Nanobody substitutions against a Streptomyces Uma2 family endonuclease

The target is a Uma2 family endonuclease from Streptomyces, possibly a single domain of the protein. The site comprises its extended N-terminal segment, the following helix, a nearby strand and a small patch from later in the chain.

Target sequence: MTVMTDRPHMLTEEFEELAFAARNRMEGLQLEFIDGKLRSRALGDGSHGMIVQWLTRICMQHDPELWLHPGRGLKVQAGRDGRAIPNASLAHSGAFAGHGEWSDPDPVLMAVEVTSWNSDTDRRHHQEKPRVYAESGIPVYLVIDRAKFEVSVHSEPAGQRYECVRTVSYGRDVHLPDPVGITLRTEVLKDWVR

Starting nanobody (VHH): QVQLVESGGRLVQTGGSLRLSCAASGDTFIIYEMGWFRQAPGKEREFVAAILIFSSSTYYADSVAGRFTISRDNAKNTVALQMNSLKPEDTAIYYCAALAIGPDDDELYYWGQGTQVTVSS

Co-folded model of the target and the binder:
Amino acid sequence: MTVMTDRPHMLTEEFEELAFAARNRMEGLQLEFIDGKLRSRALGDGSHGMIVQWLTRICMQHDPELWLHPGRGLKVQAGRDGRAIPNASLAHSGAFAGHGEWSDPDPVLMAVEVTSWNSDTDRRHHQEKPRVYAESGIPVYLVIDRAKFEVSVHSEPAGQRYECVRTVSYGRDVHLPDPVGITLRTEVLKDWVR
Amino acid sequence: QVQLVESGGRLVQTGGSLRLSCAASGDTFIIYEMGWFRQAPGKEREFVAAILIFSSSTYYADSVAGRFTISRDNAKNTVALQMNSLKPEDTAIYYCAALAIGPDDDELYYWGQGTQVTVSS
């Protein structure tokens, strides 16, 4: 690592200008800003999209006013200086109406990350993201880990961590606790392993 | 892949001025910061100046503040370092550097080959 560390870190406002430009110049490129560091997000594939739609259907069947909003930019961390884009955010319909590109996370009941079949992002989804979402006060964090064929549910945010984590293999039921209140039957995930 | 091409390094007299230029090329990445570092003989490479491409915010080392100005060409991905009131201690190889980001990559860091600036008494 060379000596560019001698300069001031990028401000959140400077990040937002870069993120807007990146999205417009390179379609599908989404950037995150966590702890003053720039992150690129992996693009989803067809199975990623199917998993998000499957979750959307389950949430709406449970409560028609619960929408799984794909790709919402959120102001994260305690100081709201971070910027993250969960693959999906569960919130009531209309929760983000009139919002700009980056929303306060208060309406979010559950953040969802669906990993790629490649495990290169494991630390982000199992270490960095739980800290970031817990610090933002998001009650439930769901990880669908396509590399490990596991589903992890984090809950009870306390400061920079979730105090409760439940992990099951694909095919087993897992409960999404309040305020979500849904039991997922994950057998169908076996059909989308690649 | 980003490639950086510097130009403008020369021999100049104390008190003189010199303009360095750096052009970046590459089509699969977004360059978001460019800057200059320098290395004098027997010393470690040190930061000189940087510009954030999209906000145009600029940053300078204390040793050059007020004498050097970094700027960006509207033709994109080209930066210049205007160096005024040059001193013998400004003698160094000046390196252009860039930070970029692309798909599936976080931060990517690139260096040019360097251009020699010599300030004579």
């Amino acid at each position: 690592m060379t000596v560019m560390t001698d300069r001031p870190h990028m401000l959140t406002e400077e990040f937002e200008e870069l993120a807007f430009a990146a999205r417009n110049r390179m379609e599908g490129l989404q950037l995150e800003f966590i702890d003053g560091k720039l992150r690129s997000r992996a693009l989803g594939d067809g199975s990623h999209g199917m998993i998000v739609q499957w979750l959307t259907r389950i949430c709406m069947q449970h409560d028609p006013e619960l929408w799984l909003h794909p790709g919402r930019g959120l102001k994260v961390q305690a100081g709201r200086d971070g910027r993250a884009i969960p693959n999906a955010s569960l919130a009531h319909s209309g929760a983000f109406a009139g919002h700009g590109e980056w929303s306060d996370p208060d309406p979010v009941l559950m953040a969802v990350e669906v990993t790629s079949w490649n495990s290169d992002t494991d630390r982000r989804h199992h270490q960095e993201k739980p800290r970031v979402y817990a610090e933002s006060g998001i009650p439930v964090y769901l990880v669908i880990d396509r590399a490990k064929f596991e589903v992890s549910v984090h809950s009870e945010p306390a400061g920079q961590r979730y105090e409760c984590v439940r992990t099951v293999s694909y095919g087993r039921d897992v409960h999404l606790p309040d305020p979500v209140g849904i039991t997922l039957r994950t057998e169908v995930l076996k059909d989308w392993v690649r | 892949q980003v490639q950086l091409v510097e130009s403008g390094g020369r021999l100049v007299q104390t008190g003189g001025s010199l303009r360095l230029s750096c052009a970046a090329s590459g089509d699969t990445f977004i360059i978001y910061e460019m800057g200059w570092f320098r290395q004098a003989p027997g010393k470690e490479r040190e930061f000189v100046a940087a510009i954030l491409i999209f906000s145009s915010s600029t940053y300078y080392a204390d040793s050059v503040a007020g004498r050097f100005t970094i700027s960006r060409d509207n033709a994109k991905n080209t930066v210049a370092l205007q160096m005024n009131s040059l001193k013998p201690e400004d003698t160094a190889i000046y390196y252009c550097a860039a930070l970029a980001i692309g798909p599936d990559d976080d931060e990517l860091y690139y260096w040019g080959q360097g251009t020699q600036v010599t300030v004579s008494s």

All structures and binding outcomes here are predicted, not measured. Numbering is sequential along each chain and follows no antibody scheme.

At the start, the binder's CDR2 lies against the helix around target Glu14 and Leu18, while CDR3 meets the strand around target Ser40. Binder Glu33, in CDR1, forms a salt bridge with target Arg7, and framework aromatics cover the N-terminal segment. Each design is built on and compared with the best so far, called the working design.

1. Ala97Tyr enlarges a CDR3 residue that only grazes target Met4. Computed binding goes up, and this becomes the working design. Tyr97 rests against target Arg7, and binder Glu107 gains a hydrogen bond to the backbone of target Leu38. The ring probably fills space that alanine leaves open, outweighing contacts lost elsewhere with target Thr2 and Met4.

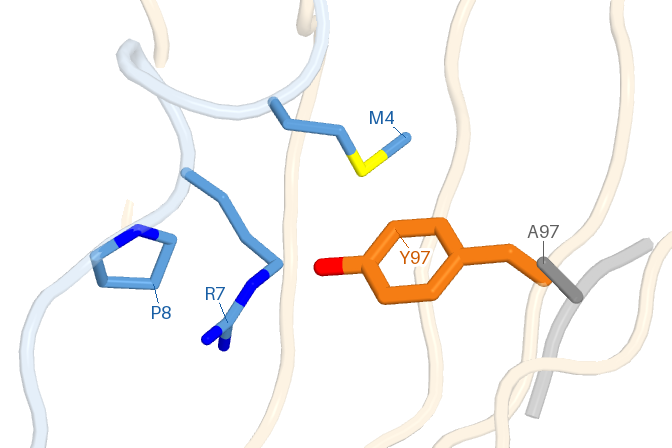
Ala97Tyr beside target Met4, Arg7 and Pro8, with the old side chain gray, the new one orange and target residues blue. Each close-up shows one of several predicted models, with close polar atoms joined by dashes; the discussion ignores those that don't recur across predictions.

2. In Phe54Tyr/Asp105Ser/Tyr109Asp, the outgoing phenylalanine touches target Glu17, Leu18 and Ala21, the aspartate's backbone bonds to target Ser40, and the tyrosine contacts target Met4 and Arg7. Predicted affinity rises, and all three substitutions are kept. Tyr54 reaches target Arg25 in place of Glu17, Ser105 adds a backbone-to-backbone hydrogen bond with target Ser40, and Asp109 has no steady partner. Binder Asp104 also engages target Ser40 and Ala42. Better pairing along the strand may contribute, though no substitution is tested alone.

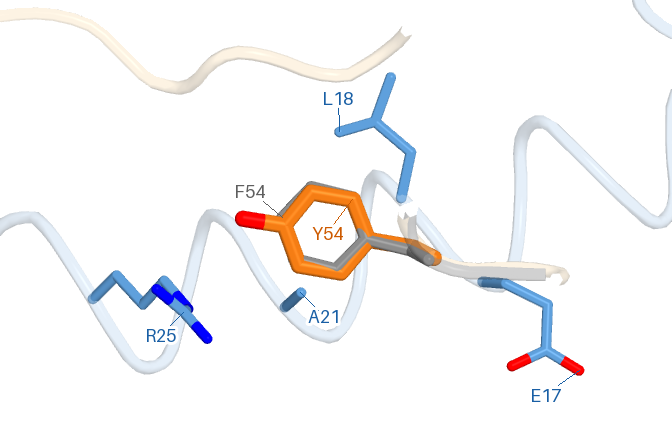
Phe54Tyr with target Glu17, Leu18, Ala21 and Arg25.

3. Pro103Ile replaces a CDR3 proline lying against target Met26. Predicted affinity is essentially unchanged, so the working design stays. Isoleucine touches the same methionine, suggesting that either nonpolar side chain serves.

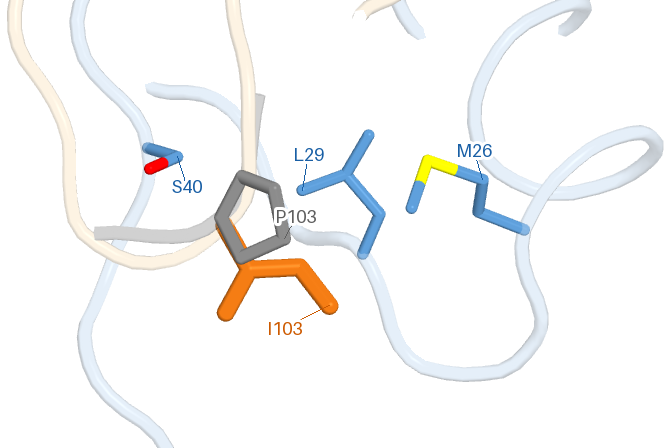
Pro103Ile with target Met26, Leu29 and Ser40.

4. Tyr97Gly/Ile101Pro/Asp106Thr alters CDR3, where Tyr97 contacts target Met4 and Arg7, Ile101 contacts target Leu31 and Arg39, and Asp106 brushes target Leu38, Arg39 and Arg124. Computed binding goes down sharply, and the design is dropped. No reliable bound arrangement emerges. Losing the ring and forcing proline into the stretch beside the target strand are both plausible causes.

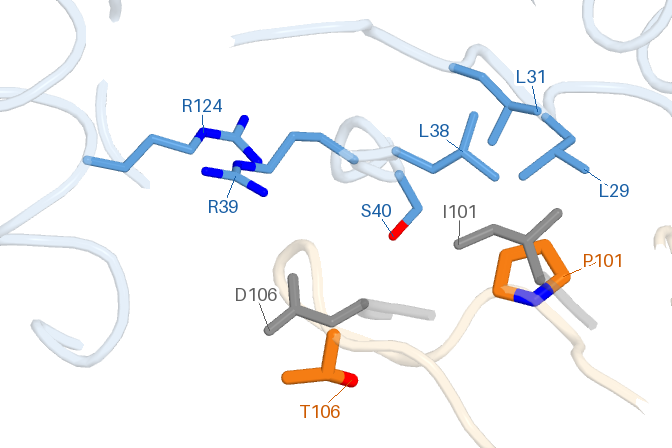
Ile101Pro/Asp106Thr with target Leu29, Leu31, Leu38, Arg39, Ser40 and Arg124.

5. Tyr59Arg changes a CDR2 residue that sits on target Pro8 and hydrogen-bonds to target Glu14. The modelled interaction is about as strong as before, and tyrosine stays. Arginine keeps the proline contact, forms a salt bridge with the glutamate and bonds to the backbone of target His9. The cost of desolvating and ordering a flexible, charged side chain may cancel these gains.

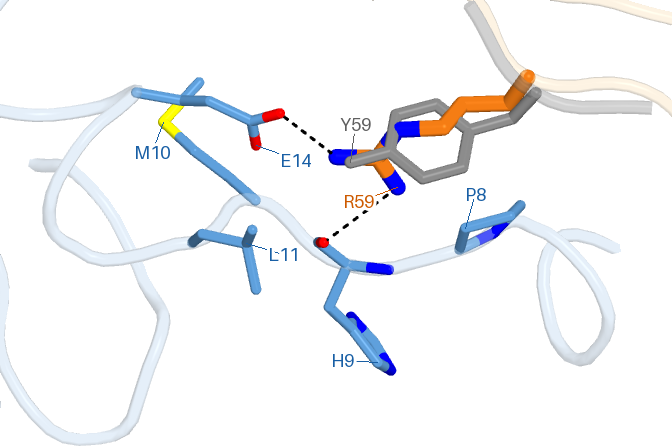
Tyr59Arg with target Pro8, His9, Met10, Leu11 and Glu14.

6. Tyr54Asp/Tyr97Trp/Gly102Val replaces the ring on target Leu18, Ala21 and Arg25, the ring on target Met4 and Arg7, and a glycine whose backbone bonds to target Ser40. Predicted affinity is far lower, and none is kept. The binder cannot be placed with confidence, so explanations are tentative: aspartate puts charge against a nonpolar patch, and the two bulkier residues may crowd CDR3.

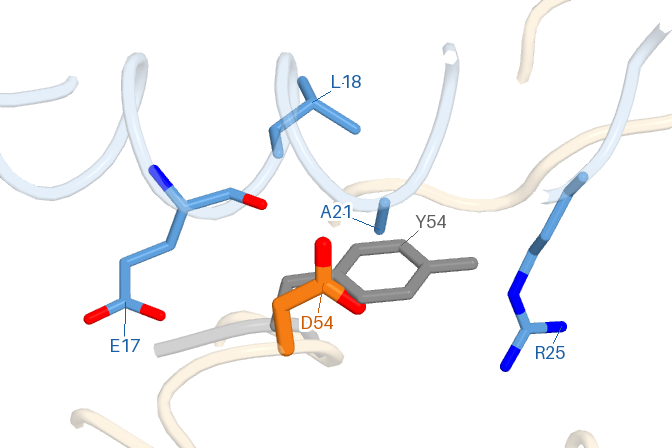
Tyr54Asp, laid onto the working design's pose, with target Glu17, Leu18, Ala21 and Arg25.

7. Ser57Trp/Tyr97Pro/Asp104Phe changes a serine hydrogen-bonded to target Glu14, the tyrosine on target Met4 and Arg7, and an aspartate at target Ser40 and Ala42. The set is predicted to impair binding severely and is discarded. Trp57 hardly reaches the glutamate, Pro97 retains only the methionine, and Phe104 only the alanine. Binder Phe47 also loses target Asp6 and Pro8. The damage could come from lost hydrogen bonds, looser N-terminal packing or both.

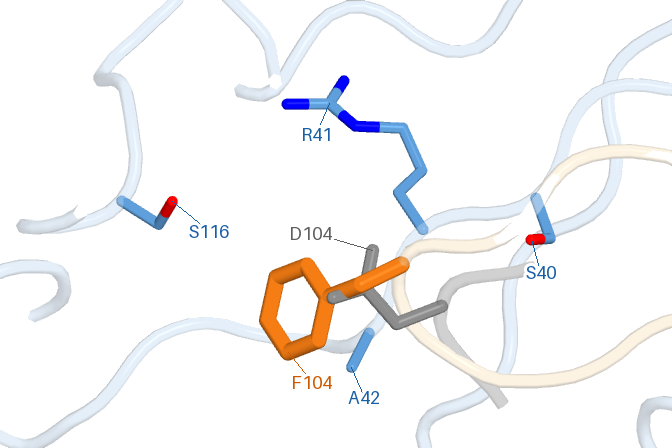
Asp104Phe with target Ser40, Arg41, Ala42 and Ser116.

8. Glu33Tyr/Ile101His/Glu107Asp involves the salt bridge to target Arg7, the packing against target Leu31 and Arg39, and the hydrogen bond to target Leu38, respectively. The modelled interaction gets much weaker, and the working design stands. There is no trustworthy pose from which to read contacts. A polar histidine may fit poorly where isoleucine sits, but its effect cannot be separated from the others.

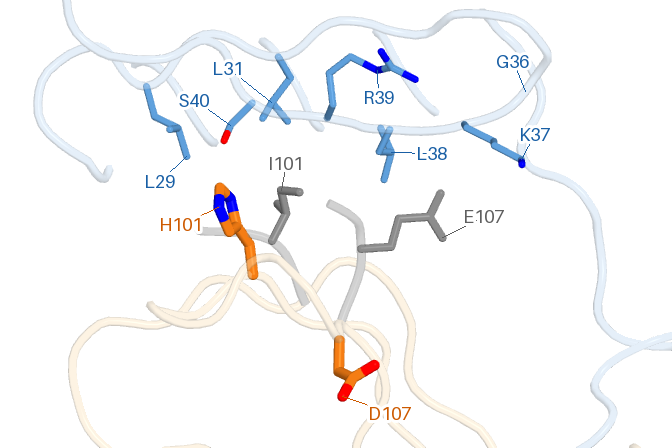
Ile101His/Glu107Asp, laid onto the working design's pose, with target Leu29, Leu31 and Gly36 through Ser40.

9. Leu99Arg puts a positive charge at a CDR3 position that leans on target Arg7. Computed binding holds about level, and leucine is retained. Arg99 sits close to that like charge and bonds to the backbone of target Pro8, while binder Glu33 loses its salt bridge. The new bond and added packing on target Thr2, Met4 and Pro8 may offset the electrostatic cost.

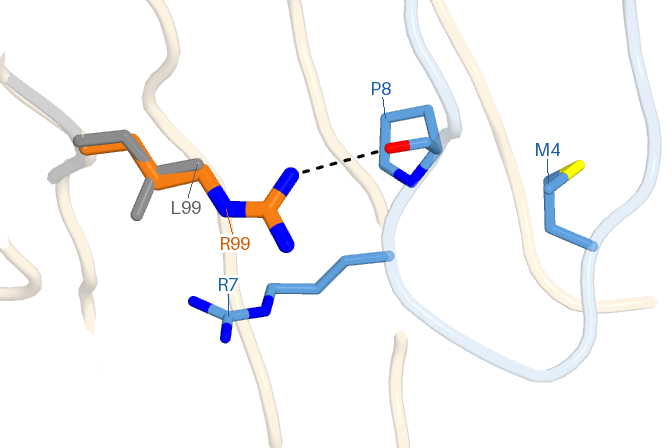
Leu99Arg with target Met4, Arg7 and Pro8.

10. Ser55Arg/Pro103His/Glu107Ala replaces residues touching target Glu14, Met26 and Leu38, respectively. Predicted affinity falls steeply, and the design is set aside. Arg55 forms salt bridges with target Glu13, Glu14 and Glu17, but binder Ser57 loses its hydrogen bond to target Glu14. His103 makes only glancing contacts, and Ala107 pairs its backbone with target Leu38. The new charge pairs apparently fail to make up for the disturbed fit.

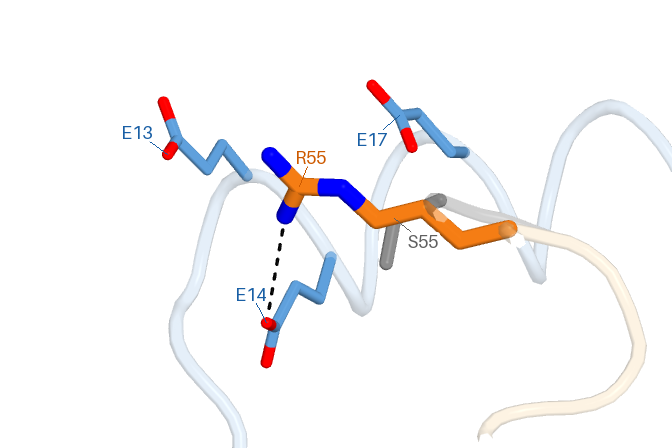
Ser55Arg with target Glu13, Glu14 and Glu17.

11. Ser55Arg now comes alone, again replacing the serine against target Glu14. Computed binding drops a long way, so serine stays. Arginine forms a salt bridge with target Glu17, yet binder Ser57 again loses its bond to target Glu14, and binder Ala50 leaves target Pro8. This substitution is enough for a large loss, probably because its bulk disrupts the close seating of CDR2 despite the complementary charge.

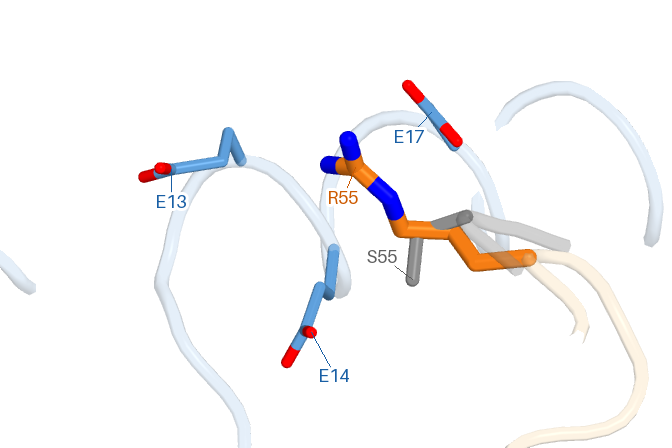
Ser55Arg as a single substitution, with target Glu13, Glu14 and Glu17.

12. Tyr54Val/Ser55Ala/Gly102Arg changes the ring on target Leu18, Ala21 and Arg25, the serine on target Glu14 and the glycine bonded to target Ser40. Predicted affinity is much lower, and nothing carries forward. Val54 falls short of target Arg25, and Ala55 merely brushes target Glu17. Arg102 keeps the backbone bond, but binder Glu107 loses target Leu38. Thinner contact with both helix and strand is a likely explanation.

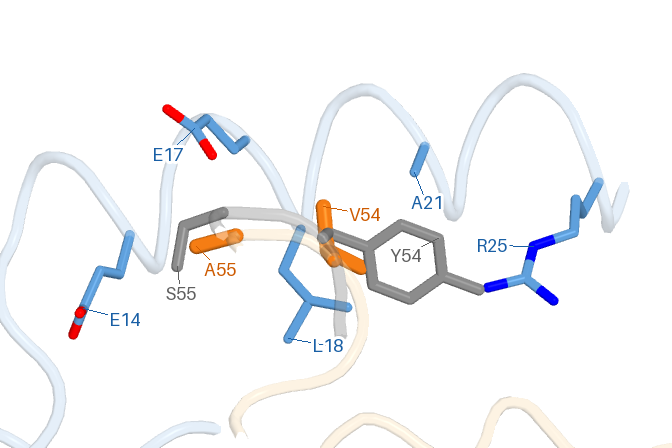
Tyr54Val/Ser55Ala with target Glu14, Glu17, Leu18, Ala21 and Arg25.

13. Leu52Gly/Tyr54Phe/Ser55Gly alters two CDR2 residues against target Glu14 and the ring on target Leu18, Ala21 and Arg25. The modelled interaction weakens greatly, and the set is dropped. Phe54 keeps the ring's contacts and adds target Ala22, but neither glycine holds a contact, and binder Ser57 loses its hydrogen bond. This suggests that stripping the side chains around target Glu14 matters more than removing the tyrosine hydroxyl.

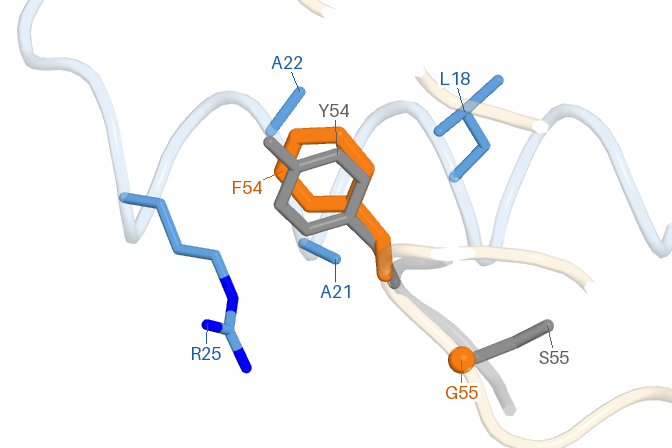
Tyr54Phe/Ser55Gly, with the old binder laid onto the new pose, beside target Leu18, Ala21, Ala22 and Arg25.

14. Tyr59Trp/Leu99Glu/Glu107His replaces the tyrosine at target Pro8 and Glu14, the leucine on target Arg7 and the glutamate bonded to target Leu38. Predicted affinity scarcely moves, leaving the working design in place. Trp59 touches target Thr2 and Pro8 but gives up the hydrogen bond, Glu99 forms a salt bridge with target Arg7, and His107 has no stable contact. Gains at the N-terminal segment may balance the losses, which include the contacts of binder Asp104.

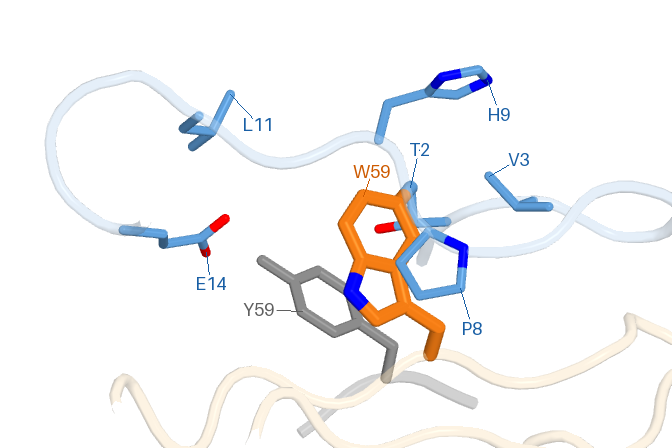
Tyr59Trp with target Thr2, Val3, Pro8, His9, Leu11 and Glu14.

15. Ile30Ser/Ala50Gly/Tyr54Leu shrinks the isoleucine on target Ala22 and Met26, the alanine on target Pro8, and the tyrosine on target Leu18, Ala21 and Arg25. The combination is predicted to impair binding heavily and is not kept. Leu54 still covers the helix, but Ser30 only skims the methionine and Gly50 has no steady contact. Binder Ser55 and Ser57 both disengage from target Glu14, so the smaller side chains may leave CDR1 and CDR2 poorly supported.

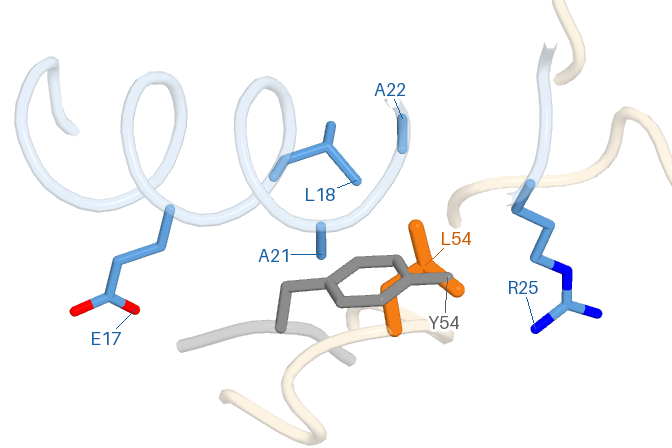
Tyr54Leu with target Glu17, Leu18, Ala21, Ala22 and Arg25.

16. Tyr54Val/Tyr97Trp/Pro103Thr exchanges the ring on target Leu18, Ala21 and Arg25, the ring on target Met4 and Arg7, and the proline on target Met26. Computed binding goes down, and the working design remains. Val54 loses target Arg25, Trp97 keeps only target Arg7, and Thr103 moves to target Ala42. Reduced packing on and just beyond the helix may outweigh new contacts along the strand.

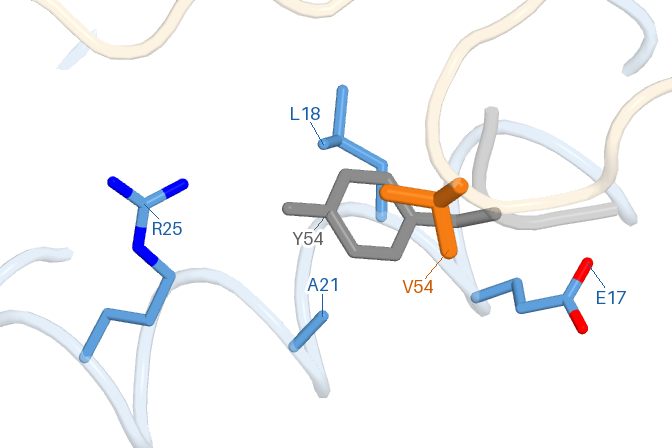
Tyr54Val with target Glu17, Leu18, Ala21 and Arg25.

17. Ile30Leu/Ser55His/Ser105Leu changes the isoleucine on target Ala22 and Met26, the serine on target Glu14 and the serine paired with the backbone of target Ser40. Predicted affinity is lower, and the design is discarded. The binder shifts: Leu30 loses the methionine, His55 touches target Glu14 and Glu17, and Leu105 meets target Leu29 and Ala42. Backbone bonds from binder Gly102 and Asp104 to target Ser40 disappear, suggesting that the new packing comes at the expense of CDR3 alignment.

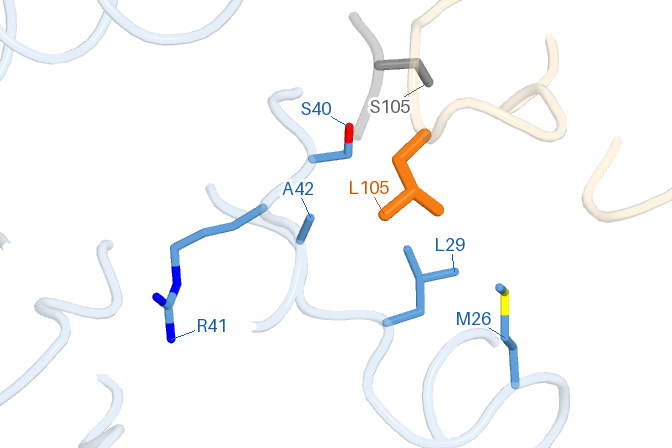
Ser105Leu with target Met26, Leu29, Ser40, Arg41 and Ala42.

18. Leu99Ala/Pro103Ile/Asp106Asn replaces the leucine on target Arg7, the proline on target Met26 and an aspartate in faint contact with target Leu38, Arg39 and Arg124. The modelled interaction gets stronger, and all three are adopted. Ala99 largely withdraws from target Arg7, which gains a salt bridge with binder Asp109. Ile103 stays on the methionine, and Asn106 hydrogen-bonds to target Arg124. Since Pro103Ile alone makes little difference, the gain probably comes from the other substitutions or from the combination.

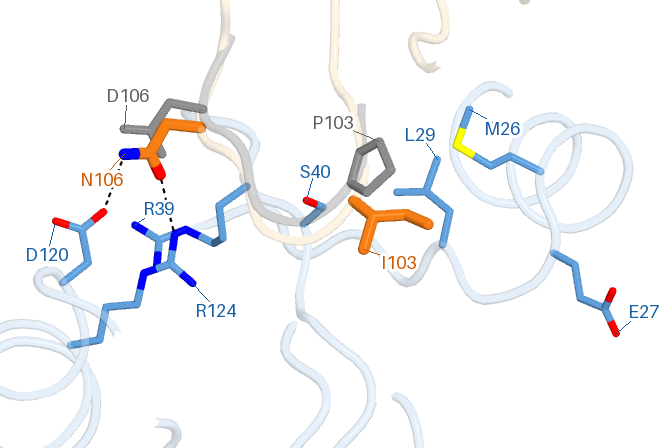
Pro103Ile/Asp106Asn with target Met26, Glu27, Leu29, Arg39, Ser40, Asp120 and Arg124.

Design 18 is the best overall, carrying Phe54Tyr/Ala97Tyr/Leu99Ala/Pro103Ile/Asp105Ser/Asp106Asn/Tyr109Asp. Its predicted affinity is far higher than that of the starting nanobody, and its interface is modelled with confidence.

Final sequence: QVQLVESGGRLVQTGGSLRLSCAASGDTFIIYEMGWFRQAPGKEREFVAAILIYSSSTYYADSVAGRFTISRDNAKNTVALQMNSLKPEDTAIYYCYAAAIGIDSNELDYWGQGTQVTVSS

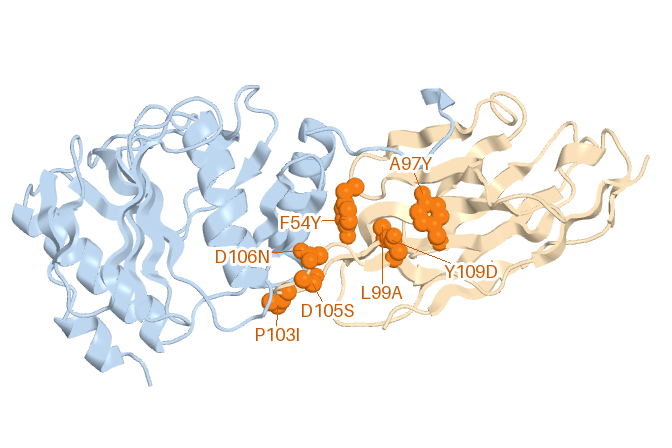
The whole final complex, with the target pale blue, the binder pale orange and side chains that differ from the start as orange spheres.

On the target helix, the predictions favor a close fit around Glu14, supplied by binder Leu52, Ser55 and Ser57. Every design that loses the Ser57 hydrogen bond has much lower computed binding, whereas binder position 59 is more tolerant. Tyrosine at binder position 54 suits target Leu18, Ala21 and Arg25, and hydrogen-bonds to that arginine in the final model. Nonpolar residues at binder positions 30 and 103 cover target Met26.

At the target's N-terminal segment, the predictions favor binder Tyr97 against Arg7, the only gain traced to a single substitution. In the final model, binder Phe37, Phe47, Glu33 and Asp109 surround the same arginine with rings and negative charge. Along the strand, the favored CDR3 has Ile101 against target Leu31 and Arg39, with the backbones of Gly102, Asp104 and Ser105 bonded to target Ser40 and a polar Asn106 reaching target Arg124.

The clearest substitution to avoid is arginine at binder position 55. The predictions also disfavor glycines in the contacting part of CDR2, nonaromatic residues at 54, replacement of Tyr97 or Ile101, and bulk at 102 or 105, although that evidence comes only from combined substitutions. An added salt bridge does not by itself raise predicted affinity here, and preserving the existing packing and hydrogen bonds appears to matter more.